Interviewer: The target is a bacterial methylase involved in ubiquinone/menaquinone biosynthesis.

Target sequence: MSDMYDMFVRPRGQLGEQAGIMMARTGRPMARIAVDWLALQPSDRVLEIGFGPGVGLELISALVREGQVSGVDPSATMQRQAADRNAEAIREGRVKLFEGTVDALPFDNDTFDAGLAIDNMHFWQDRLGGLVELRRVLRAGARFVAAFTPPSGGGMHGMPELFERAGYADISVEPAEFGVSLFARVVK

Starting minibinder: MTYEQIGINYLKYYAKILISQLKNGEGDKKEVQNISSAALIVMKKDKDKDPELKKLYYELKSVS

The two are predicted to dock like this:
Amino acid sequence: MSDMYDMFVRPRGQLGEQAGIMMARTGRPMARIAVDWLALQPSDRVLEIGFGPGVGLELISALVREGQVSGVDPSATMQRQAADRNAEAIREGRVKLFEGTVDALPFDNDTFDAGLAIDNMHFWQDRLGGLVELRRVLRAGARFVAAFTPPSGGGMHGMPELFERAGYADISVEPAEFGVSLFARVVK
Amino acid sequence: MTYEQIGINYLKYYAKILISQLKNGEGDKKEVQNISSAALIVMKKDKDKDPELKKLYYELKSVS
Repeated sequence: MSDMYDMFVRPRGQLGEQAGIMMARTGRPMARIAVDWLALQPSDRVLEIGFGPGVGLELISALVREGQVSGVDPSATMQRQAADRNAEAIREGRVKLFEGTVDALPFDNDTFDAGLAIDNMHFWQDRLGGLVELRRVLRAGARFVAAFTPPSGGGMHGMPELFERAGYADISVEPAEFGVSLFARVVK
Repeated sequence: MTYEQIGINYLKYYAKILISQLKNGEGDKKEVQNISSAALIVMKKDKDKDPELKKLYYELKSVS
């Protein structure tokens, strides 16, 4: 694996530590935009795929004070950084962290009211399969936002069609100051 | 696009933001070392791999 893979794709070691710090310092504005677009309710149960250093989890947990957010990330380095960032919310049961990928989520069908992935889906090896598995754990009518910052290099390319194929509807794409976001709704 | 090029794009993006922040008196100087060390990893393998990254590396050092 290249150093850039160990840095940004599946962060590990010292390179992964550095990337997590960069992401946490820079990523909050886009994360705020994406989370705002989810239009979360206080009791929502939310899933974040690829939570990185845990900025998204922090923003979500502050909004769903009667609910909870679960995050899935394959990087042990990111697990530790996110746990440190969200320590109080974890102790209170409002944030839960899981190690894994979108390929096989450790949740039952129809568990979540909303979902989020920021700068993550362009790294999925099987995007359609991942979206189908994501749809399984999201309930009917659930909201999902995928967000991409400029360095993703066209991560949004082909995504609207892919979401439709995977069983999502009400798809819209909105450019923003810090990137581009896709909104979709689960149809079952 | 390769994972390596995507990673280099992230480094360039973070460098541009930090340079802008430092010029405005706002950036975190600890990030200079963080981003600079990552850029050097790329440049040590091939100093001409990404000319924009090289430019940003020296610009980042000049404003810090």

Designer: All structures and binding outcomes here are computed predictions, not measurements.

Interviewer: What does Y3L, in the binder's first helix, do?

Designer: It is predicted to bind more weakly than the start. Tyr3 lies against the target's Tyr5, Val9 and Phe123, and hydrogen-bonds to the Phe123 backbone. Leucine loses that bond and the Val9 contact, while binder Asn34 loses hydrogen bonds to target Gln18. Either set of losses could matter, and the starting design remains the current lead.

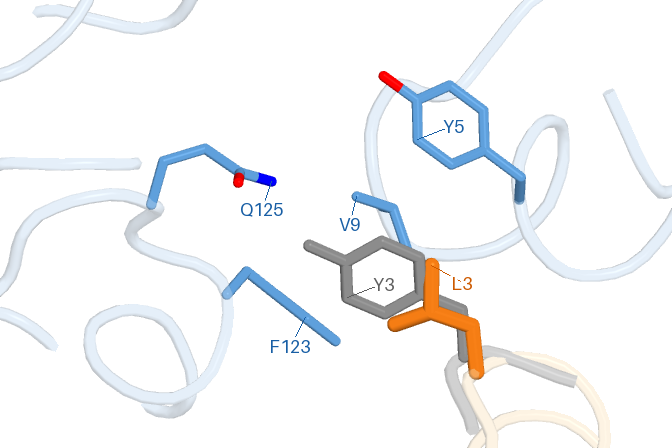
Y3L near target Tyr5, Val9 and Phe123, with the old side chain gray, the new one orange and target residues blue. In every panel, a dashed line is a polar contact in that particular model; the discussion ignores those that don't recur across predictions.

Interviewer: And E4Q/I17S/I41V, spread over both helices?

Designer: That comes out behind in the prediction and is dropped. Gln4 still meets target Met4, but the small, polar Ser17 hardly reaches target Thr26, and Val41 keeps target Asp3 while losing Leu15. Reduced nonpolar contact is a plausible cause, though no single mutation can be blamed.

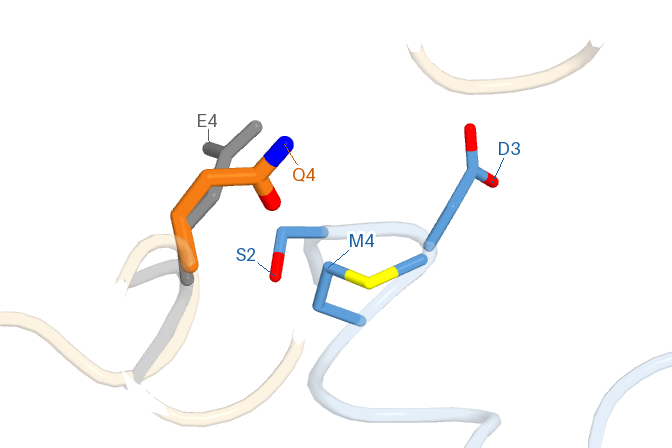
E4Q beside target Ser2, Asp3 and Met4.

Interviewer: What about D46Y, in the second helix?

Designer: The modelled interface improves, making this the current lead. Asp46 has no steady partner, whereas tyrosine rests against target Met4, and an aromatic ring suits methionine's greasy side chain. Other contacts shift too: binder Ile17 and Leu18 gain target Met22, while binder Glu4 and Ile8 leave Met4. The benefit may therefore extend beyond the ring itself.

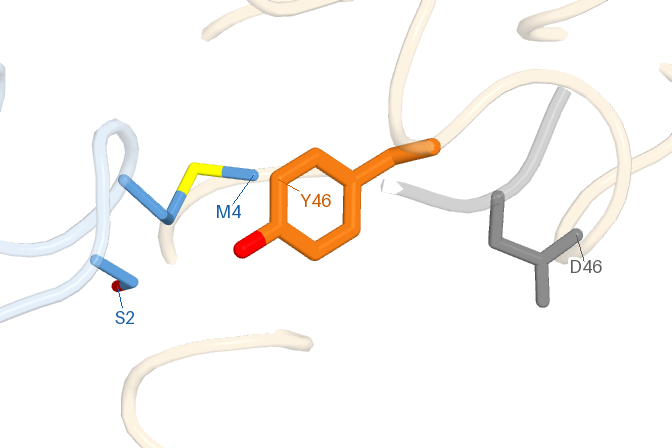
D46Y near target Ser2 and Met4, with the old binder laid onto the new pose.

Interviewer: How does A39F, in the same helix, fare?

Designer: It is predicted to bind much more tightly, and joins D46Y in the current lead. Alanine only grazes target Met7, but phenylalanine reaches Met7, Phe8 and Met22. The ring probably fills a hydrophobic space that a methyl group leaves open.

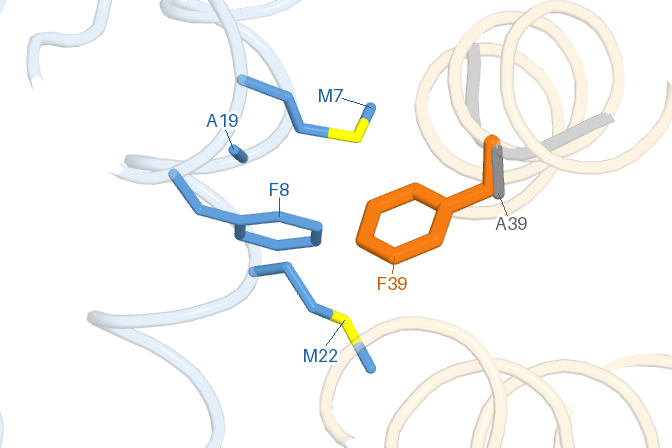
A39F among target Met7, Phe8, Ala19 and Met22.

Interviewer: What happens with E31D, earlier in that helix?

Designer: The modelled interface deteriorates sharply, so Glu31 stays. Glutamate lies along target Ile21 and forms a salt bridge with Arg25. Aspartate, one carbon shorter, keeps the bridge but leans on Arg25 instead of Ile21. Among other shifts, binder Tyr3 loses its hydrogen bond and binder Ile17 leaves target Met22. Holding the bridge with less reach may pull the binder out of position.

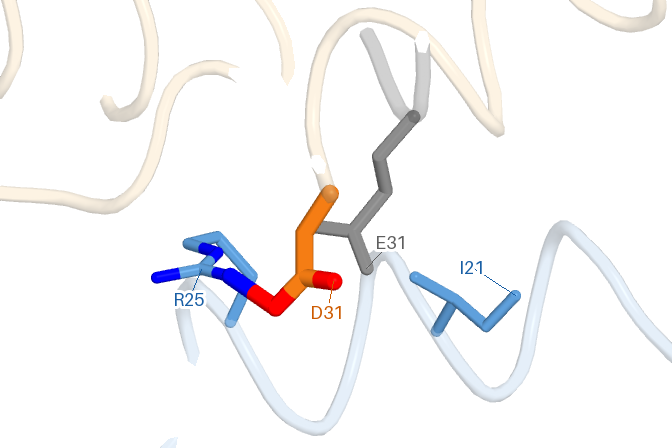
E31D beside target Ile21 and Arg25.

Interviewer: And the second-helix combination A38S/I41M/Y46I?

Designer: Predicted binding is weaker, and the current lead stands. Ser38 touches target Gln18 as alanine does, Met41 gains target Leu15 where isoleucine has no steady partner, and Ile46 still meets target Met4. These contacts don't explain the decline, and the mutations' effects can't be separated.

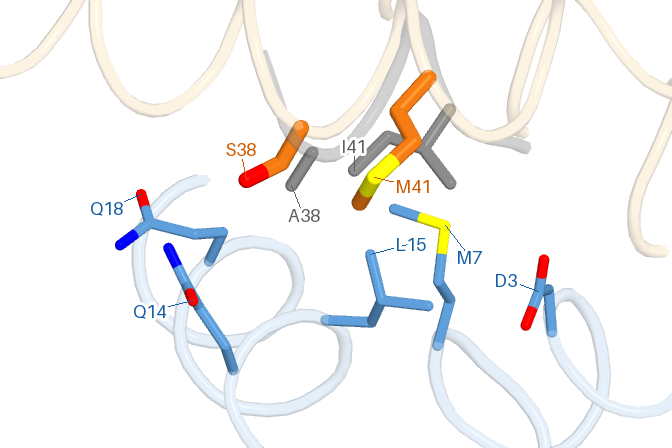
A38S and I41M near target Asp3, Met7, Leu15 and Gln18.

Interviewer: What does A38V do by itself?

Designer: It falls far behind in the prediction, so Ala38 stays. Alanine contacts only target Gln18, while valine adds Gln14 and Leu15. Yet the same distant contacts shift as with E31D, including loss of binder Tyr3's hydrogen bond. The branched side chain may be too bulky here, nudging the whole binder aside.

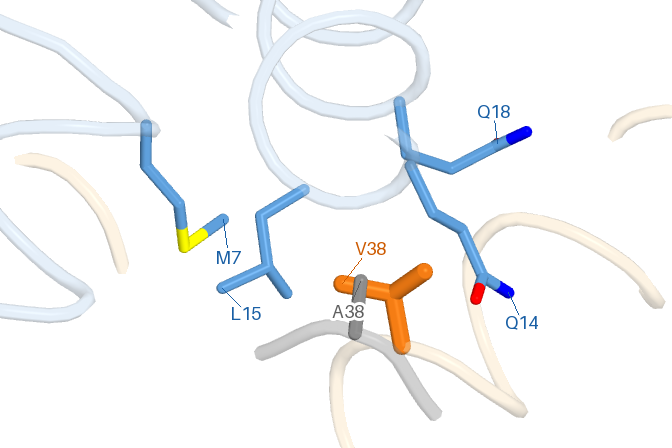
A38V beside target Gln14, Leu15 and Gln18.

Interviewer: Back in the first helix, what about Y10F?

Designer: The prediction is about level, and Tyr10 is retained. Removing the hydroxyl costs a hydrogen bond to target His122, but the ring keeps Phe8 and Pro151 and adds Asp119 and Ser152. Either the ring does most of the work, it seems, or the new contacts offset the bond.

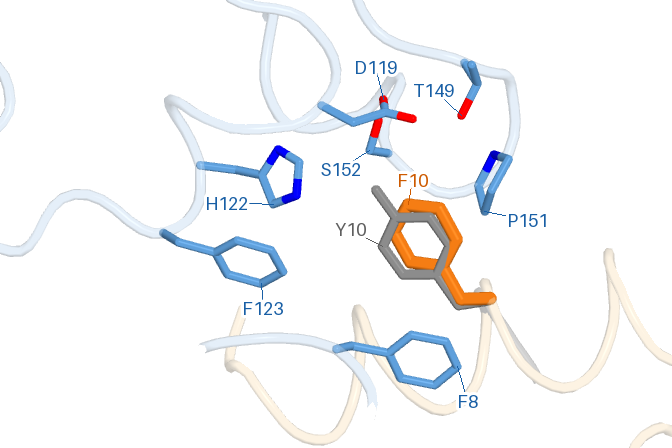
Y10F among target Phe8, Asp119, His122, Pro151 and Ser152.

Interviewer: And I6L, a turn away?

Designer: Predicted binding hardly changes, so Ile6 remains. Both isomers sit against target His122 and Phe123, suggesting that either nonpolar shape fits. Binder Asn9 gains a hydrogen bond to the backbone of target Pro151, without evident benefit.

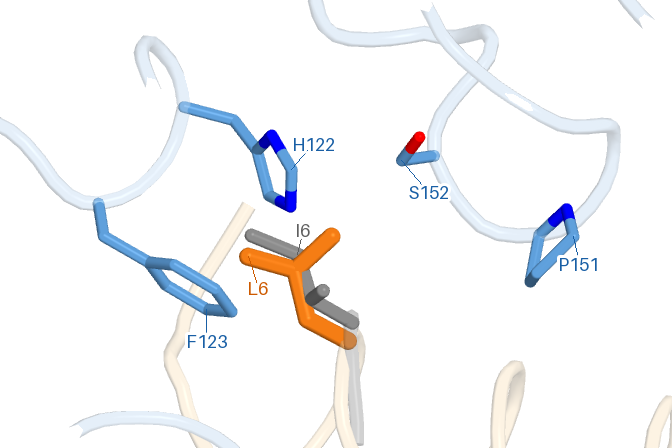
I6L near target His122, Phe123 and Pro151.

Interviewer: How does the round with Y14L go?

Designer: The design is predicted to bind more weakly and is set aside. From the first helix, Tyr14 spans target Phe8, Met22 and Thr26. Leucine holds the first two but misses Thr26, so the ring's longer reach probably matters.

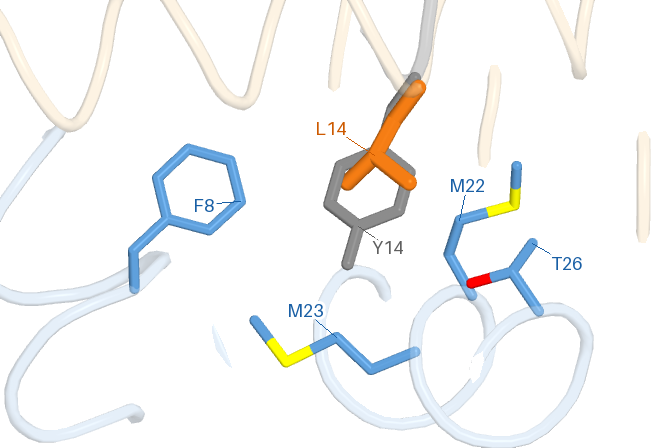
Y14L facing target Phe8, Met22, Met23 and Thr26.

Interviewer: What about reversing a charge with E4K?

Designer: It comes out roughly even in the prediction and isn't kept. Glutamate and lysine alike only brush target Met4, so this first-helix position appears too peripheral for charge to count.

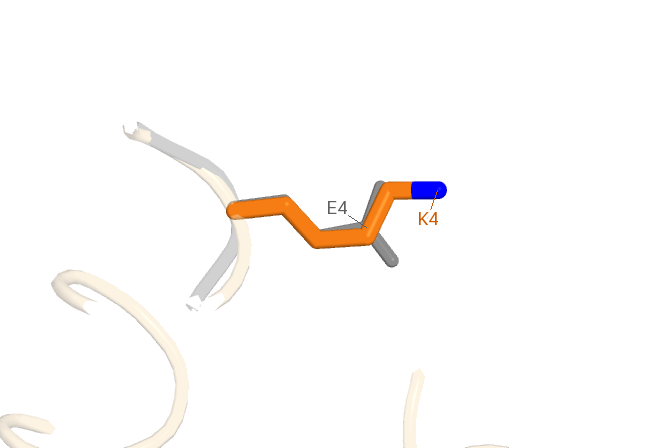
E4K, with no target residue close enough to be drawn.

Interviewer: And Y3R, next door?

Designer: The modelled interface is about as good as before, and Tyr3 stays. Arginine preserves the hydrogen bond to target Phe123's backbone but gives up the ring's packing against Tyr5, Val9 and Phe123. That packing looks dispensable in the current lead.

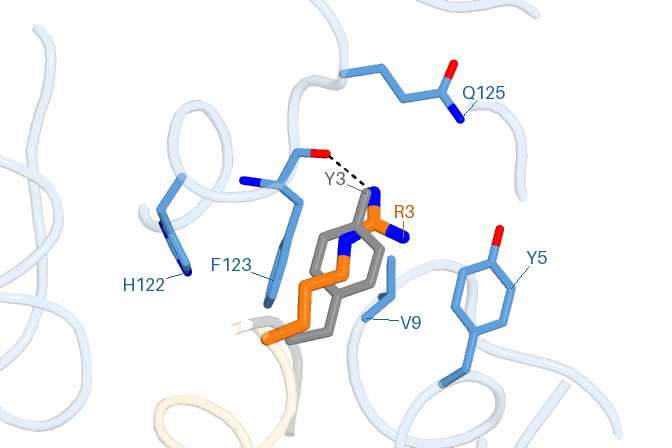
Y3R near target Tyr5, Val9 and Phe123.

Interviewer: What does Y3L do now that the binder carries Phe39 and Tyr46?

Designer: This time predicted binding is essentially unchanged, and the current lead holds. Leucine touches only target Val9, with no hydrogen bond. The same mutation hurts the starting design, so perhaps the added aromatic anchors reduce reliance on position 3.

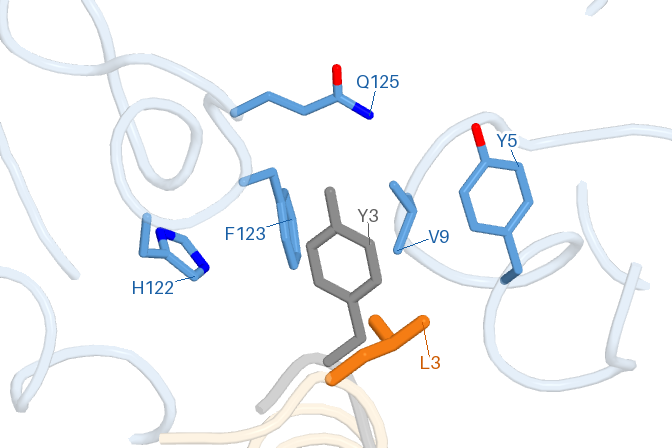
Y3L beside target Tyr5, Val9, His122 and Phe123.

Interviewer: And a larger ring, with Y3W?

Designer: It roughly ties in the prediction and isn't adopted. Tryptophan keeps target Tyr5, Val9 and Phe123 and adds Met4, but loses the hydrogen bond. In this background, position 3 seems to tolerate very different side chains.

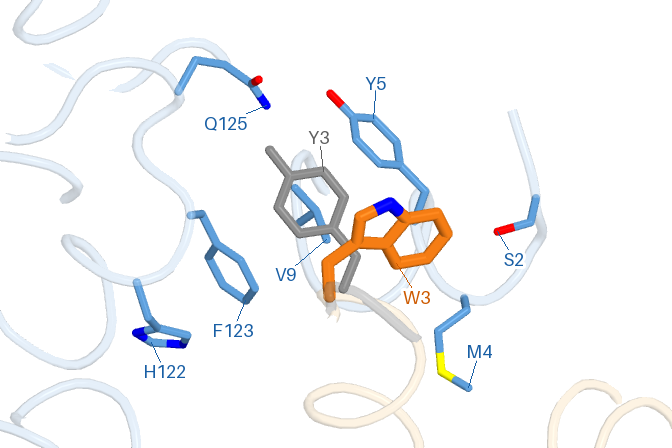
Y3W among target Met4, Tyr5, Val9 and Phe123.

Interviewer: What comes of Y3L/G7L/Q21L, all in the first helix?

Designer: It comes out ahead in the prediction and becomes the current lead. Gly7, with no side chain, scarcely meets target Met4 and Phe8, whereas Leu7 engages both, plus Met1, Val9 and Phe123. Leu3 touches target Met1 and Phe123 without tyrosine's hydrogen bond, and Leu21 gives up glutamine's hydrogen bond to target Arg25. Binder Tyr46 also gains a hydrogen bond to the backbone of target Met1. Filling the hydrophobic gap at position 7 is a plausible explanation, and leucine favors a helix more than glycine does, but no variant isolates that mutation.

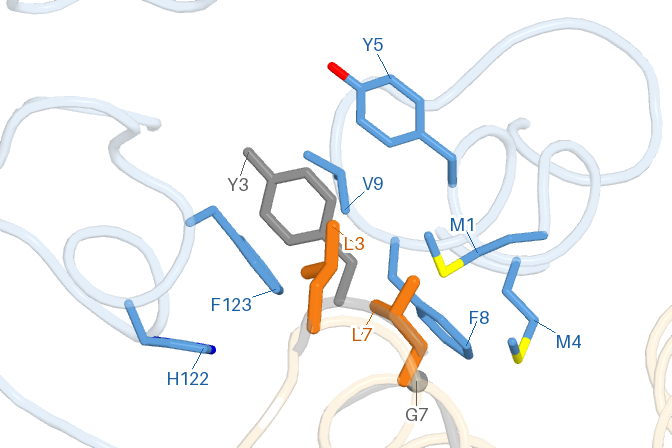
Y3L and G7L among target Met1, Met4, Phe8, Val9 and Phe123.

Interviewer: Which design is best overall?

Designer: The one carrying Y3L/G7L/Q21L/A39F/D46Y. It is predicted to bind far more tightly than the start, and its interface is modelled with confidence.

Final sequence: MTLEQILINYLKYYAKILISLLKNGEGDKKEVQNISSAFLIVMKKYKDKDPELKKLYYELKSVS

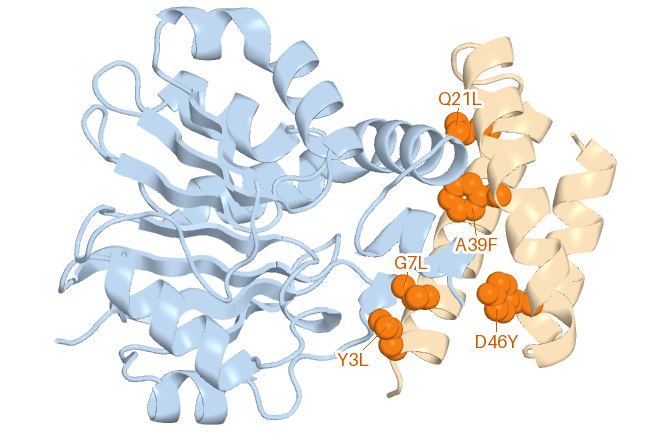
The final complex, with the target pale blue, the binder pale orange and side chains that differ from the start as orange spheres.

Interviewer: So what does this target want from a binder?

Designer: The predictions favor hydrophobic coverage of the target's Met1, Met4, Met7, Phe8 and Met22. The clearest support is for aromatic rings at binder positions 39 and 46, while Leu7 is supported only as part of a combination. They also favor tyrosine over leucine at binder position 14, reaching target Thr26, and glutamate at 31, long enough to touch target Ile21 while pairing with Arg25. Binder position 10 accepts tyrosine or phenylalanine, and 6 accepts isoleucine or leucine. Once Phe39 and Tyr46 are present, positions 3 and 4 are permissive.

The changes to avoid, by these predictions, are shortening binder Glu31 or Tyr14 and enlarging Ala38 to valine. Added bulk seems to help where there is room to fill, but extra contacts alone don't guarantee a better modelled interface.